# Shaping a nanobody against the Tk-subtilisin propeptide

The target is the propeptide of Tk-subtilisin from Thermococcus kodakarensis.

Target sequence: GEQNTIRVIVSVDKAKFNPHEVLGIGGHIVYQFKLIPAVVVDVPANAVGKLKKMPGVEKVEFDHQAVLP

Starting nanobody, numbered sequentially like the target: QVQLVESGGGLVQAGGSLRLSCAASGSISSILVMGWYRQAPGKERELVAAILTGSGSTYYADSVKGRFTISRDNAKNTVYLQMNSLKPEDTAVYYCAADVFLETGLYWGQGTQVTVSS

A model of the two together, with the target as the first chain:
């Protein structure tokens, strides 16, 4: 597998969310949705708790469709 | 390619209801989000409501919360916008849109007119 990396959809408040903070917890942005204020993020599984607490993060959810190549 | 076809627009009195439909066809397996934008004369196109095709999570503009409901029929690849308690300010062309994973642009329908008379 993917070295304990999990792919999630993160709903954000654009006024508060800083995408560079995702790098600080060992993650990175895979895709930025154009229709909704959300991003697809790869993040270490043990950092999901930090991601959920990050300023501007409103919801973190797994979506199996976002893991397709 | 993805094709989006809207229907259900029309003229309605304030306080009334309409239901918009958007059917998606073509290469639909990578659509992650479907939704509705609207554009009133002289204004920019704005998000109304959107739904994640996988989880069913929904997003709404503040101006429509409690009045509009987006839903999806997975078997038909169709999204609906139920619009209740309509106001004259809801008058606009409503566009269906699809956000396809890892593609640069959005797919748009041709739009359907909703006119709310006082």
């Amino acid at each position: 597998g993917e070295q304990n990396t999990i792919r999630v959809i993160v709903s954000v408040d654009k006024a508060k969310f800083n995408p560079h903070e995702v790098l600080g917890i060992g993650g990175h942005i895979v895709y930025q949705f154009k229709l909704i204020p959300a991003v697809v993020v790869d993040v270490p599984a043990n950092a999901v708790g930090k991601l959920k607490k990050m300023p501007g993060v409103e919801k973190v959810e797994f979506d199996h469709q976002a893991v397709l190549p | 390619q993805v094709q989006l076809v809207e229907s259900g627009g029309g003229l309605v009195q304030a306080g009334g209801s309409l239901r918009l439909s958007c059917a998606a066809s073509g290469s639909i397996s990578s659509i992650l989000v479907m939704g509705w934008y609207r554009q009133a004369p002289g204004k920019e196109r704005e998000l109304v409501a959107a739904i994640l095709t996988g989880s069913g999570s929904t997003y709404y503009a503040d101006s429509v919360k409690g009045r509009f409901t987006i839903s999806r029929d997975n078997a038909k690849n169709t999204v609906y916008l139920q619009m209740n308690s309509l106001k004259p300010e809801d008058t606009a062309v409503y566009y269906c849109a699809a956000d396809v994973f890892l593609e640069t642009g959005l797919y748009w329908g041709q739009g359907t007119q909703v006119t709310v008379s006082s």

All structures and binding effects described here are computed predictions, not laboratory measurements.

## The CDR loops and target residues 31–36

The first design changes the binder by S29->M/A97->R/D99->Y/L102->Y. S29 grazes target Q65, A97 rests on target L35 and L102 on target Y31. D99 lies against target Y31, F33 and L35, hydrogen bonding to Y31 and the backbone of K34 and L35.

Predicted affinity falls far below that of the starting sequence, which remains the current lead. No reliable pose emerges. Losing the D99 bonds or crowding the interface could each be responsible.

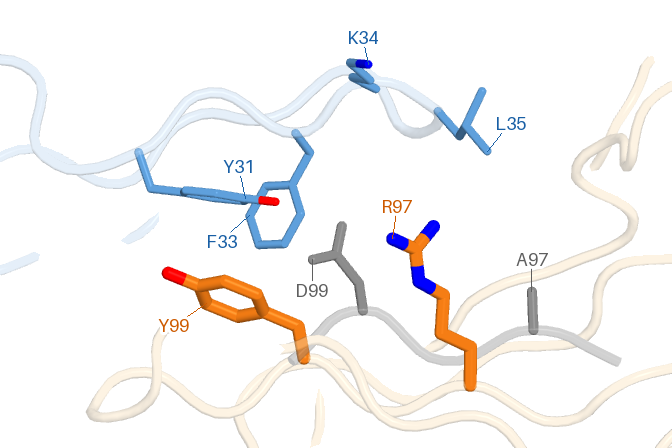
Binder D99->Y/A97->R beside target Y31, F33, K34 and L35, with old side chains gray, new ones orange and target residues blue. In every panel, a dashed line is a polar contact in that particular model; only those that persist from model to model count as bonds in the text.

Next comes V33->I/G35->D/G54->L/E103->D. Binder V33 sits against target F33, L35 and I36, and G35 skims L35. The backbones of G54 and E103 bond to target Q65 and K34, respectively.

With these changes, the binder likely ranks far below the current lead. Its placement is uncertain, though a charge at 35, beside a leucine, is one plausible liability.

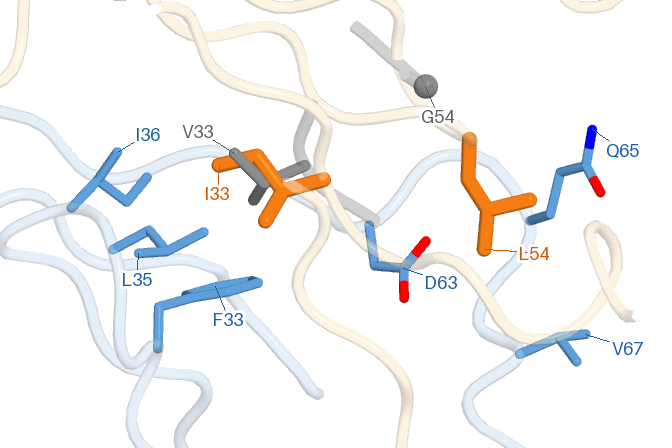
Binder V33->I/G54->L near target F33, L35, I36 and Q65.

V33->Y/S55->E/D99->V/T104->E revisits V33 and D99. It also replaces S55, which hydrogen bonds to target E61, and T104, at the fringe of target K34.

Compared with the current lead, this binder shows a large predicted loss of affinity, again without a dependable pose. Valine cannot reproduce aspartate's side-chain bonds, and E55 may repel target E61.

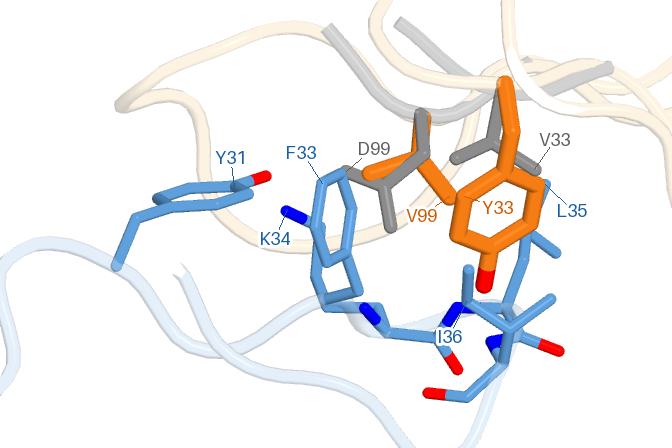
Binder D99->V/V33->Y, overlaid on the earlier pose, near target Y31, F33, K34 and L35.

## Side chains facing the target's strands

L32->Y changes a CDR1 leucine that touches target F33, Q65 and A66.

The sequence containing it is predicted to bind more tightly and becomes the current lead. Y32 contacts target I9, F33, D63 and Q65 and hydrogen bonds to D63. A ring with a polar tip appears to suit this mixed surface, outweighing the lost bonds from binder T53 and G54 to target Q65.

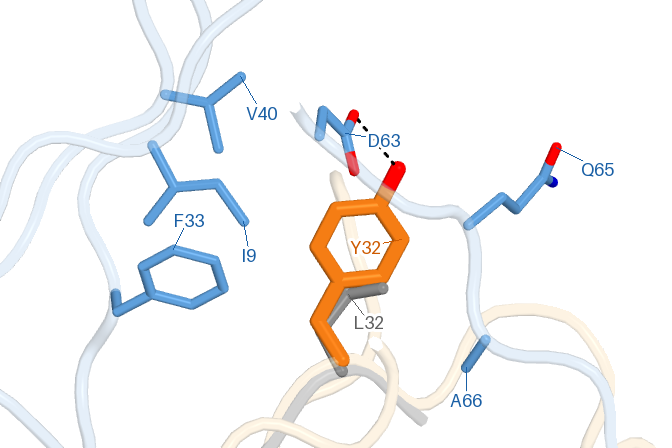
Binder L32->Y among target I9, F33, D63 and Q65.

F101->Y adds a hydroxyl to a CDR3 ring nestled against target V30, Y31 and V40.

Modelled affinity decreases, so F101 stays. The tyrosine keeps target Y31 and reaches L68 but leaves both valines, suggesting that this hydrophobic patch accommodates a hydroxyl poorly.

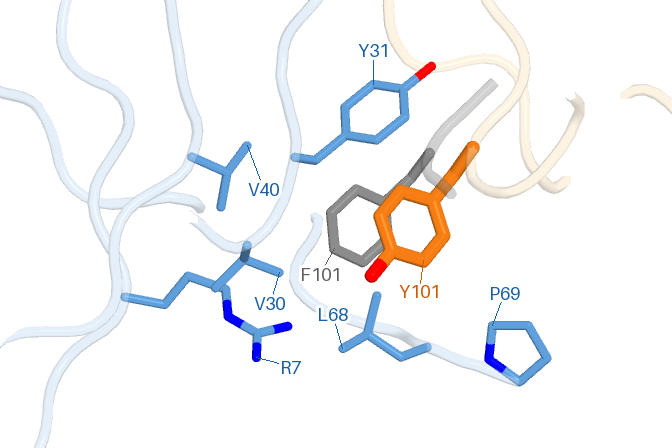
Binder F101->Y near target V30, Y31, V40 and L68.

S57->T alters a CDR2 serine that hydrogen bonds to target K59 and E61.

The binder likely ranks alongside the current lead, which is kept. Threonine bonds to the same partners, so the hydroxyl seems to matter more than the added methyl.

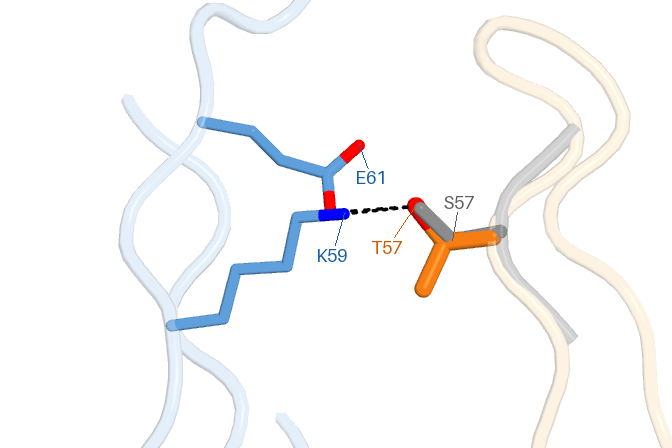
Binder S57->T beside target K59 and E61.

A50->V/L52->P/S55->I/S57->D reworks CDR2. A50 brushes target I36, L52 lies on target I9 and I36, and the serines bond to target E61, with S57 also reaching K59.

Against the current lead, this binder shows a steep computed loss of affinity. V50 remains marginal, P52 has no lasting contact, I55 lies on target I9 and E61, and D57 only grazes K59. Removing the hydroxyls along with the leucine's packing probably undermines the loop's grip.

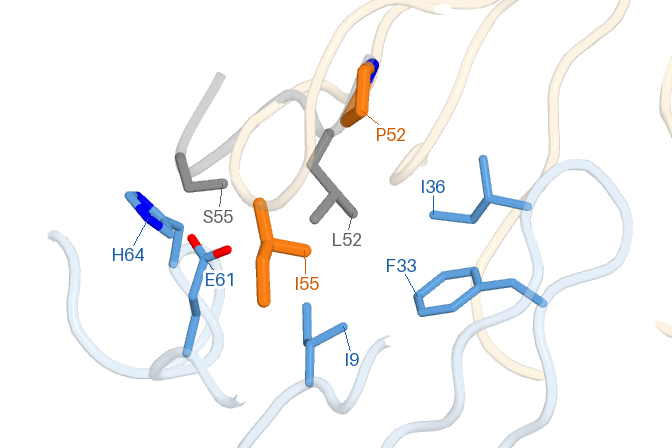
Binder S55->I/L52->P near target I9, I36 and E61.

## The hydrophobic center and its rim

V33->A shortens the binder side chain that meets target F33, L35 and I36.

This sequence is expected to bind more tightly and becomes the current lead. A33 touches only target F33, but binder L47 gains target L35, L52 gains F33, and the I31 backbone bonds to Q65. The smaller residue may let its neighbors settle closer.

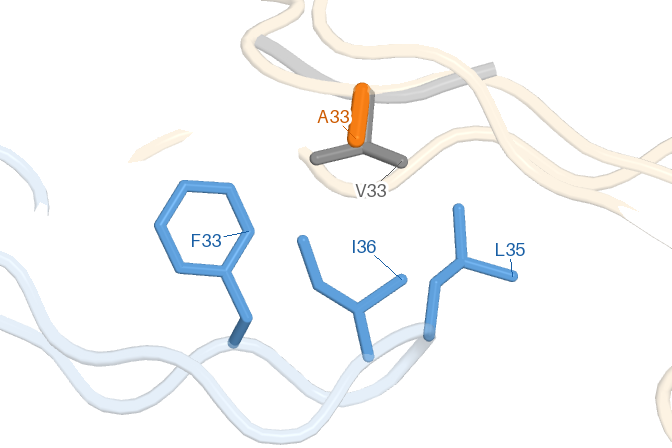
Binder V33->A facing target F33, L35 and I36.

In T53->I/S57->T/A97->W/L102->G, the outgoing T53 bonds to target Q65, a contact present again in the current lead, and S57 to target K59 and E61. A97 now scarcely reaches target L35, while L102 lies on target Y31.

Predicted affinity increases, and all four changes enter the current lead. W97 covers target L35 and I36, T57 preserves the serine's bonds, and I53 and G102 make only glancing contact. Binder W108 also gains target L35. Better burial of that leucine may help, but no single change can be credited.

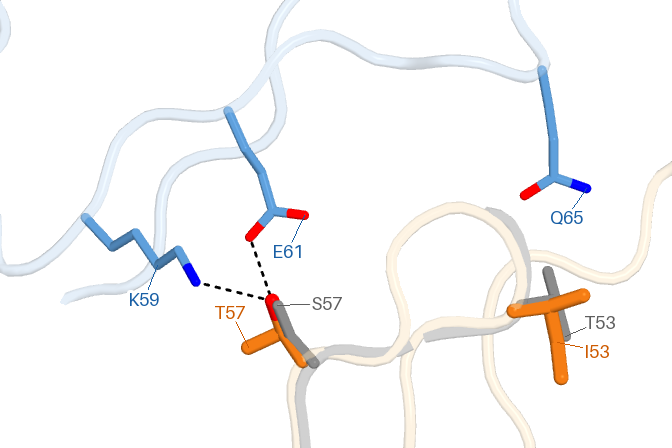
Binder S57->T/T53->I near target K59, E61 and Q65.

Y32->D/I53->K/D99->N/F101->Y spans all three CDRs. Y32 bonds to target D63 amid F33, V40 and Q65, I53 skims Q65, and F101 occupies its valine patch. D99 bonds to target Y31 and the K34 backbone and forms a salt bridge with K34.

The binder likely ranks far below the current lead. D32 bonds to target Y31 and Y101 to R7, while K53 stays peripheral. Neutral N99 merely touches target F33, and the backbone bonds from binder V100 and E103 vanish. Disruption of this CDR3 network probably contributes.

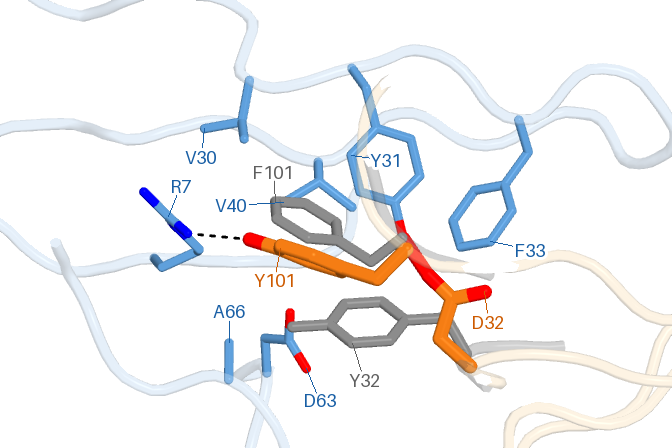
Binder F101->Y/Y32->D near target R7, Y31, F33 and D63.

S29->T changes a CDR1 residue with only faint contact to target Q65 and L68.

Predicted affinity is essentially unchanged, and the current lead stands. T29 still only brushes target Q65, consistent with a position contributing little.

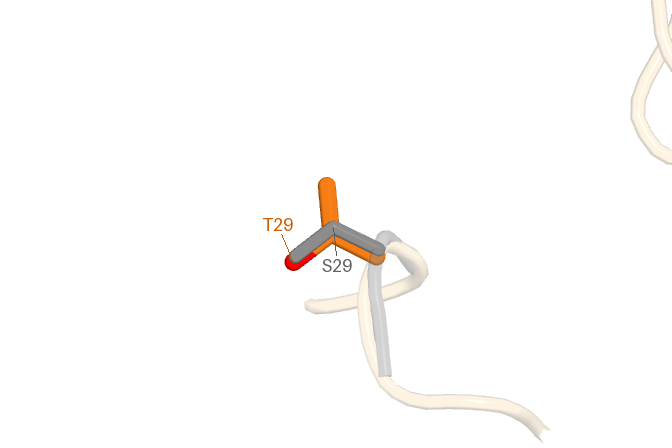
Binder S29->T, with no target residue close enough to draw.

## CDR2 and its neighbors

L52->Q puts an amide in place of the leucine lying on target I9 and F33.

The sequence is predicted to bind more loosely and is set aside. Q52 keeps those partners, adds target I36 and bonds to Q65, but binder Y59 loses its packing against target S11, and W108 leaves L35. Burying a polar group here may cost more than the new bond returns.

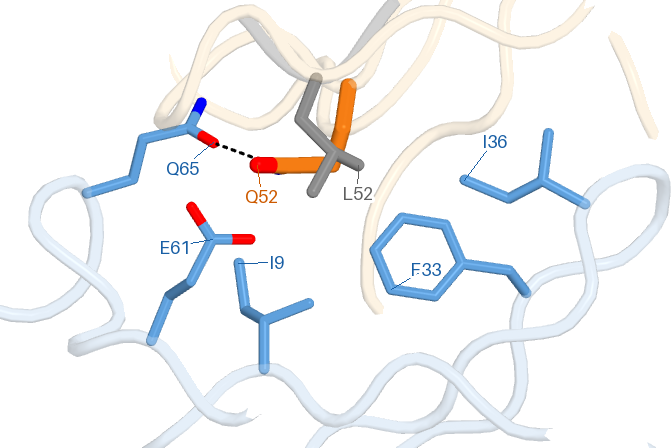
Binder L52->Q among target I9, F33, I36 and Q65.

S30->G/T57->S/W97->A/G102->L restores three starting residues and alters S30, which lacks a stable contact. T57 bonds to target K59 and E61, W97 covers L35 and I36, and G102 skims Y31.

Computed affinity roughly matches that of the current lead, which is retained. G30 grazes target V67, S57 keeps the bonds, A97 largely withdraws from target L35, and L102 regains Y31. These effects may offset each other, so tryptophan does not appear indispensable.

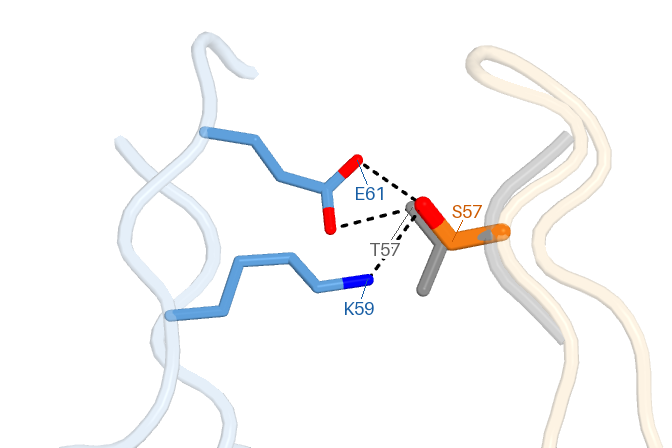
Binder T57->S beside target K59 and E61.

I31->Y/L52->F/W97->F/V100->L replaces four hydrophobic residues. The I31 and V100 backbones bond to target Q65 and Y31, respectively, while L52 rests on target I9 and F33, and W97 on L35 and I36.

The binder likely ranks far below the current lead. Both phenylalanines keep their predecessors' partners, but positions 31 and 100 lose their backbone bonds, and D99 loses its salt bridge. The larger side chains may displace the loops.

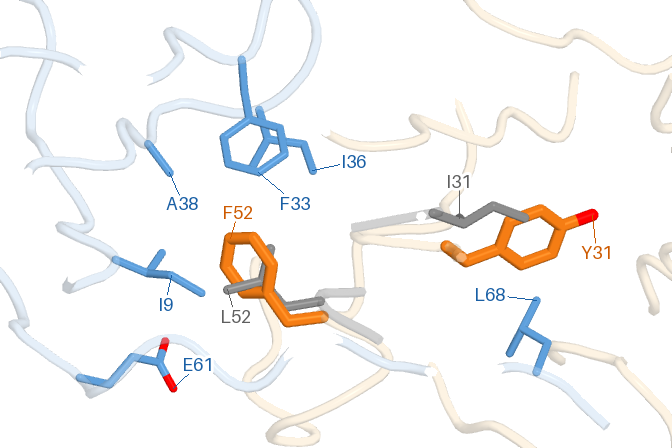
Binder L52->F/I31->Y near target I9, F33, I36 and L68.

T57->K exchanges the hydroxyl that bonds to target K59 and E61 for a long, positive side chain.

Relative to the current lead, this binder shows a large predicted loss of affinity. K57 lies against target E61, but the hydrogen bonds are gone. Lysine is probably too long to bridge the pair and may repel target K59.

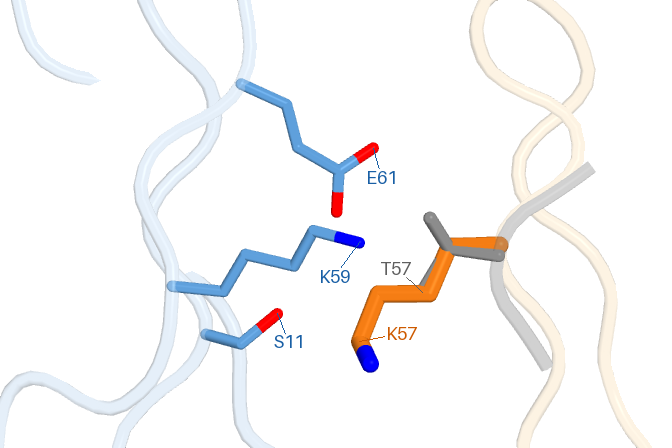
Binder T57->K near target S11, K59 and E61.

S55->W replaces the other serine-type partner of target E61 with a large aromatic side chain.

The sequence is expected to bind far more loosely and is not kept. W55 spreads over target R7, I9, V40 and D63, but the pose shifts, the E61 bond disappears, and binder Y32 loses target D63 and Q65. The tryptophan seems to compete for the surface Y32 uses.

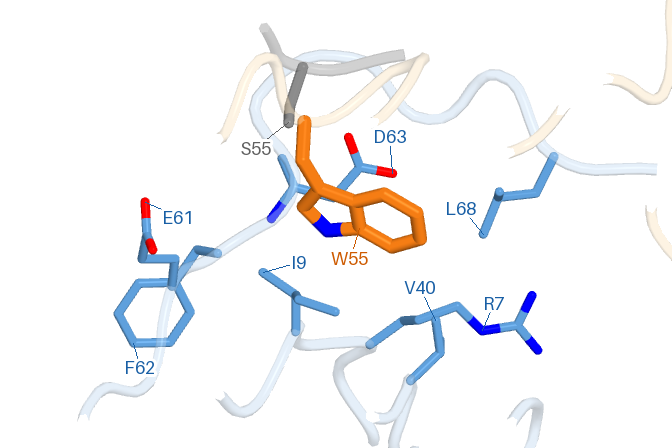
Binder S55->W near target R7, I9, V40 and D63, with the old binder overlaid on the new pose.

Y59->L changes a tyrosine that hydrogen bonds to target S11 and lies against S11, I36 and P37.

Predicted affinity decreases, so Y59 stays. Leucine only brushes target P37, apparently lacking the reach as well as the hydroxyl.

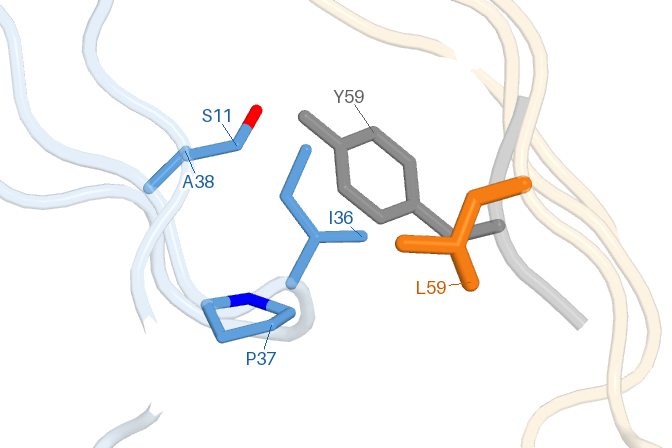
Binder Y59->L near target S11, I36 and P37.

S30->A/Y32->S/A50->G/S55->Y alters the uncommitted S30 and A50, which skims target I36. It also replaces Y32 and S55, the hydrogen-bond partners of target D63 and E61.

The binder likely ranks far below the current lead. A30 and G50 add no real contact, and S32 retains only target F33. Y55 covers target I9 and E61 through D63 and bonds to the F62 backbone, yet seemingly cannot make up for the lost interactions.

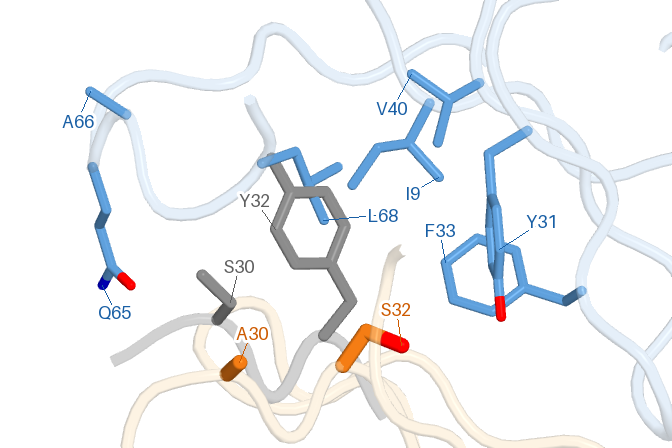
Binder Y32->S/S30->A near target F33, V40 and Q65.

## What the target asks of a binder

The best design carries L32->Y/V33->A/T53->I/S57->T/A97->W/L102->G. Its modelled interface is confident, and it is predicted to bind far better than the starting nanobody.

Final sequence: QVQLVESGGGLVQAGGSLRLSCAASGSISSIYAMGWYRQAPGKERELVAAILIGSGTTYYADSVKGRFTISRDNAKNTVYLQMNSLKPEDTAVYYCWADVFGETGLYWGQGTQVTVSS

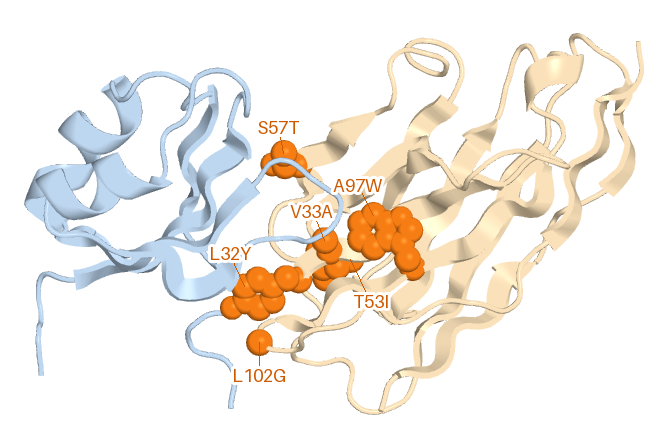
The final complex, with the target pale blue, the binder pale orange and side chains that differ from the start as orange spheres.

The predictions favor tyrosine at binder position 32, reaching from target F33 to D63, beside a small alanine at 33. They prefer nonpolar L52 on target I9 and F33, and F101 on V30, Y31 and V40. Binder Y37, W97, L106 and W108 surround target L35, although position 97 seems to have some latitude.

On the polar side, they favor serine at binder 55 for target E61, serine or threonine at 57 for K59 and E61, and tyrosine at 59 for S11. Binder D99 and the nearby CDR3 backbone hold target Y31 and K34. Every design replacing D99 fares far worse in prediction, though always alongside other changes.

The predictions argue against bulk at 55, lysine at 57, leucine at 59, and the polar substitutions Q52 and Y101. Added contacts seem to offer little when they displace the short hydrogen bonds and snug packing already in place.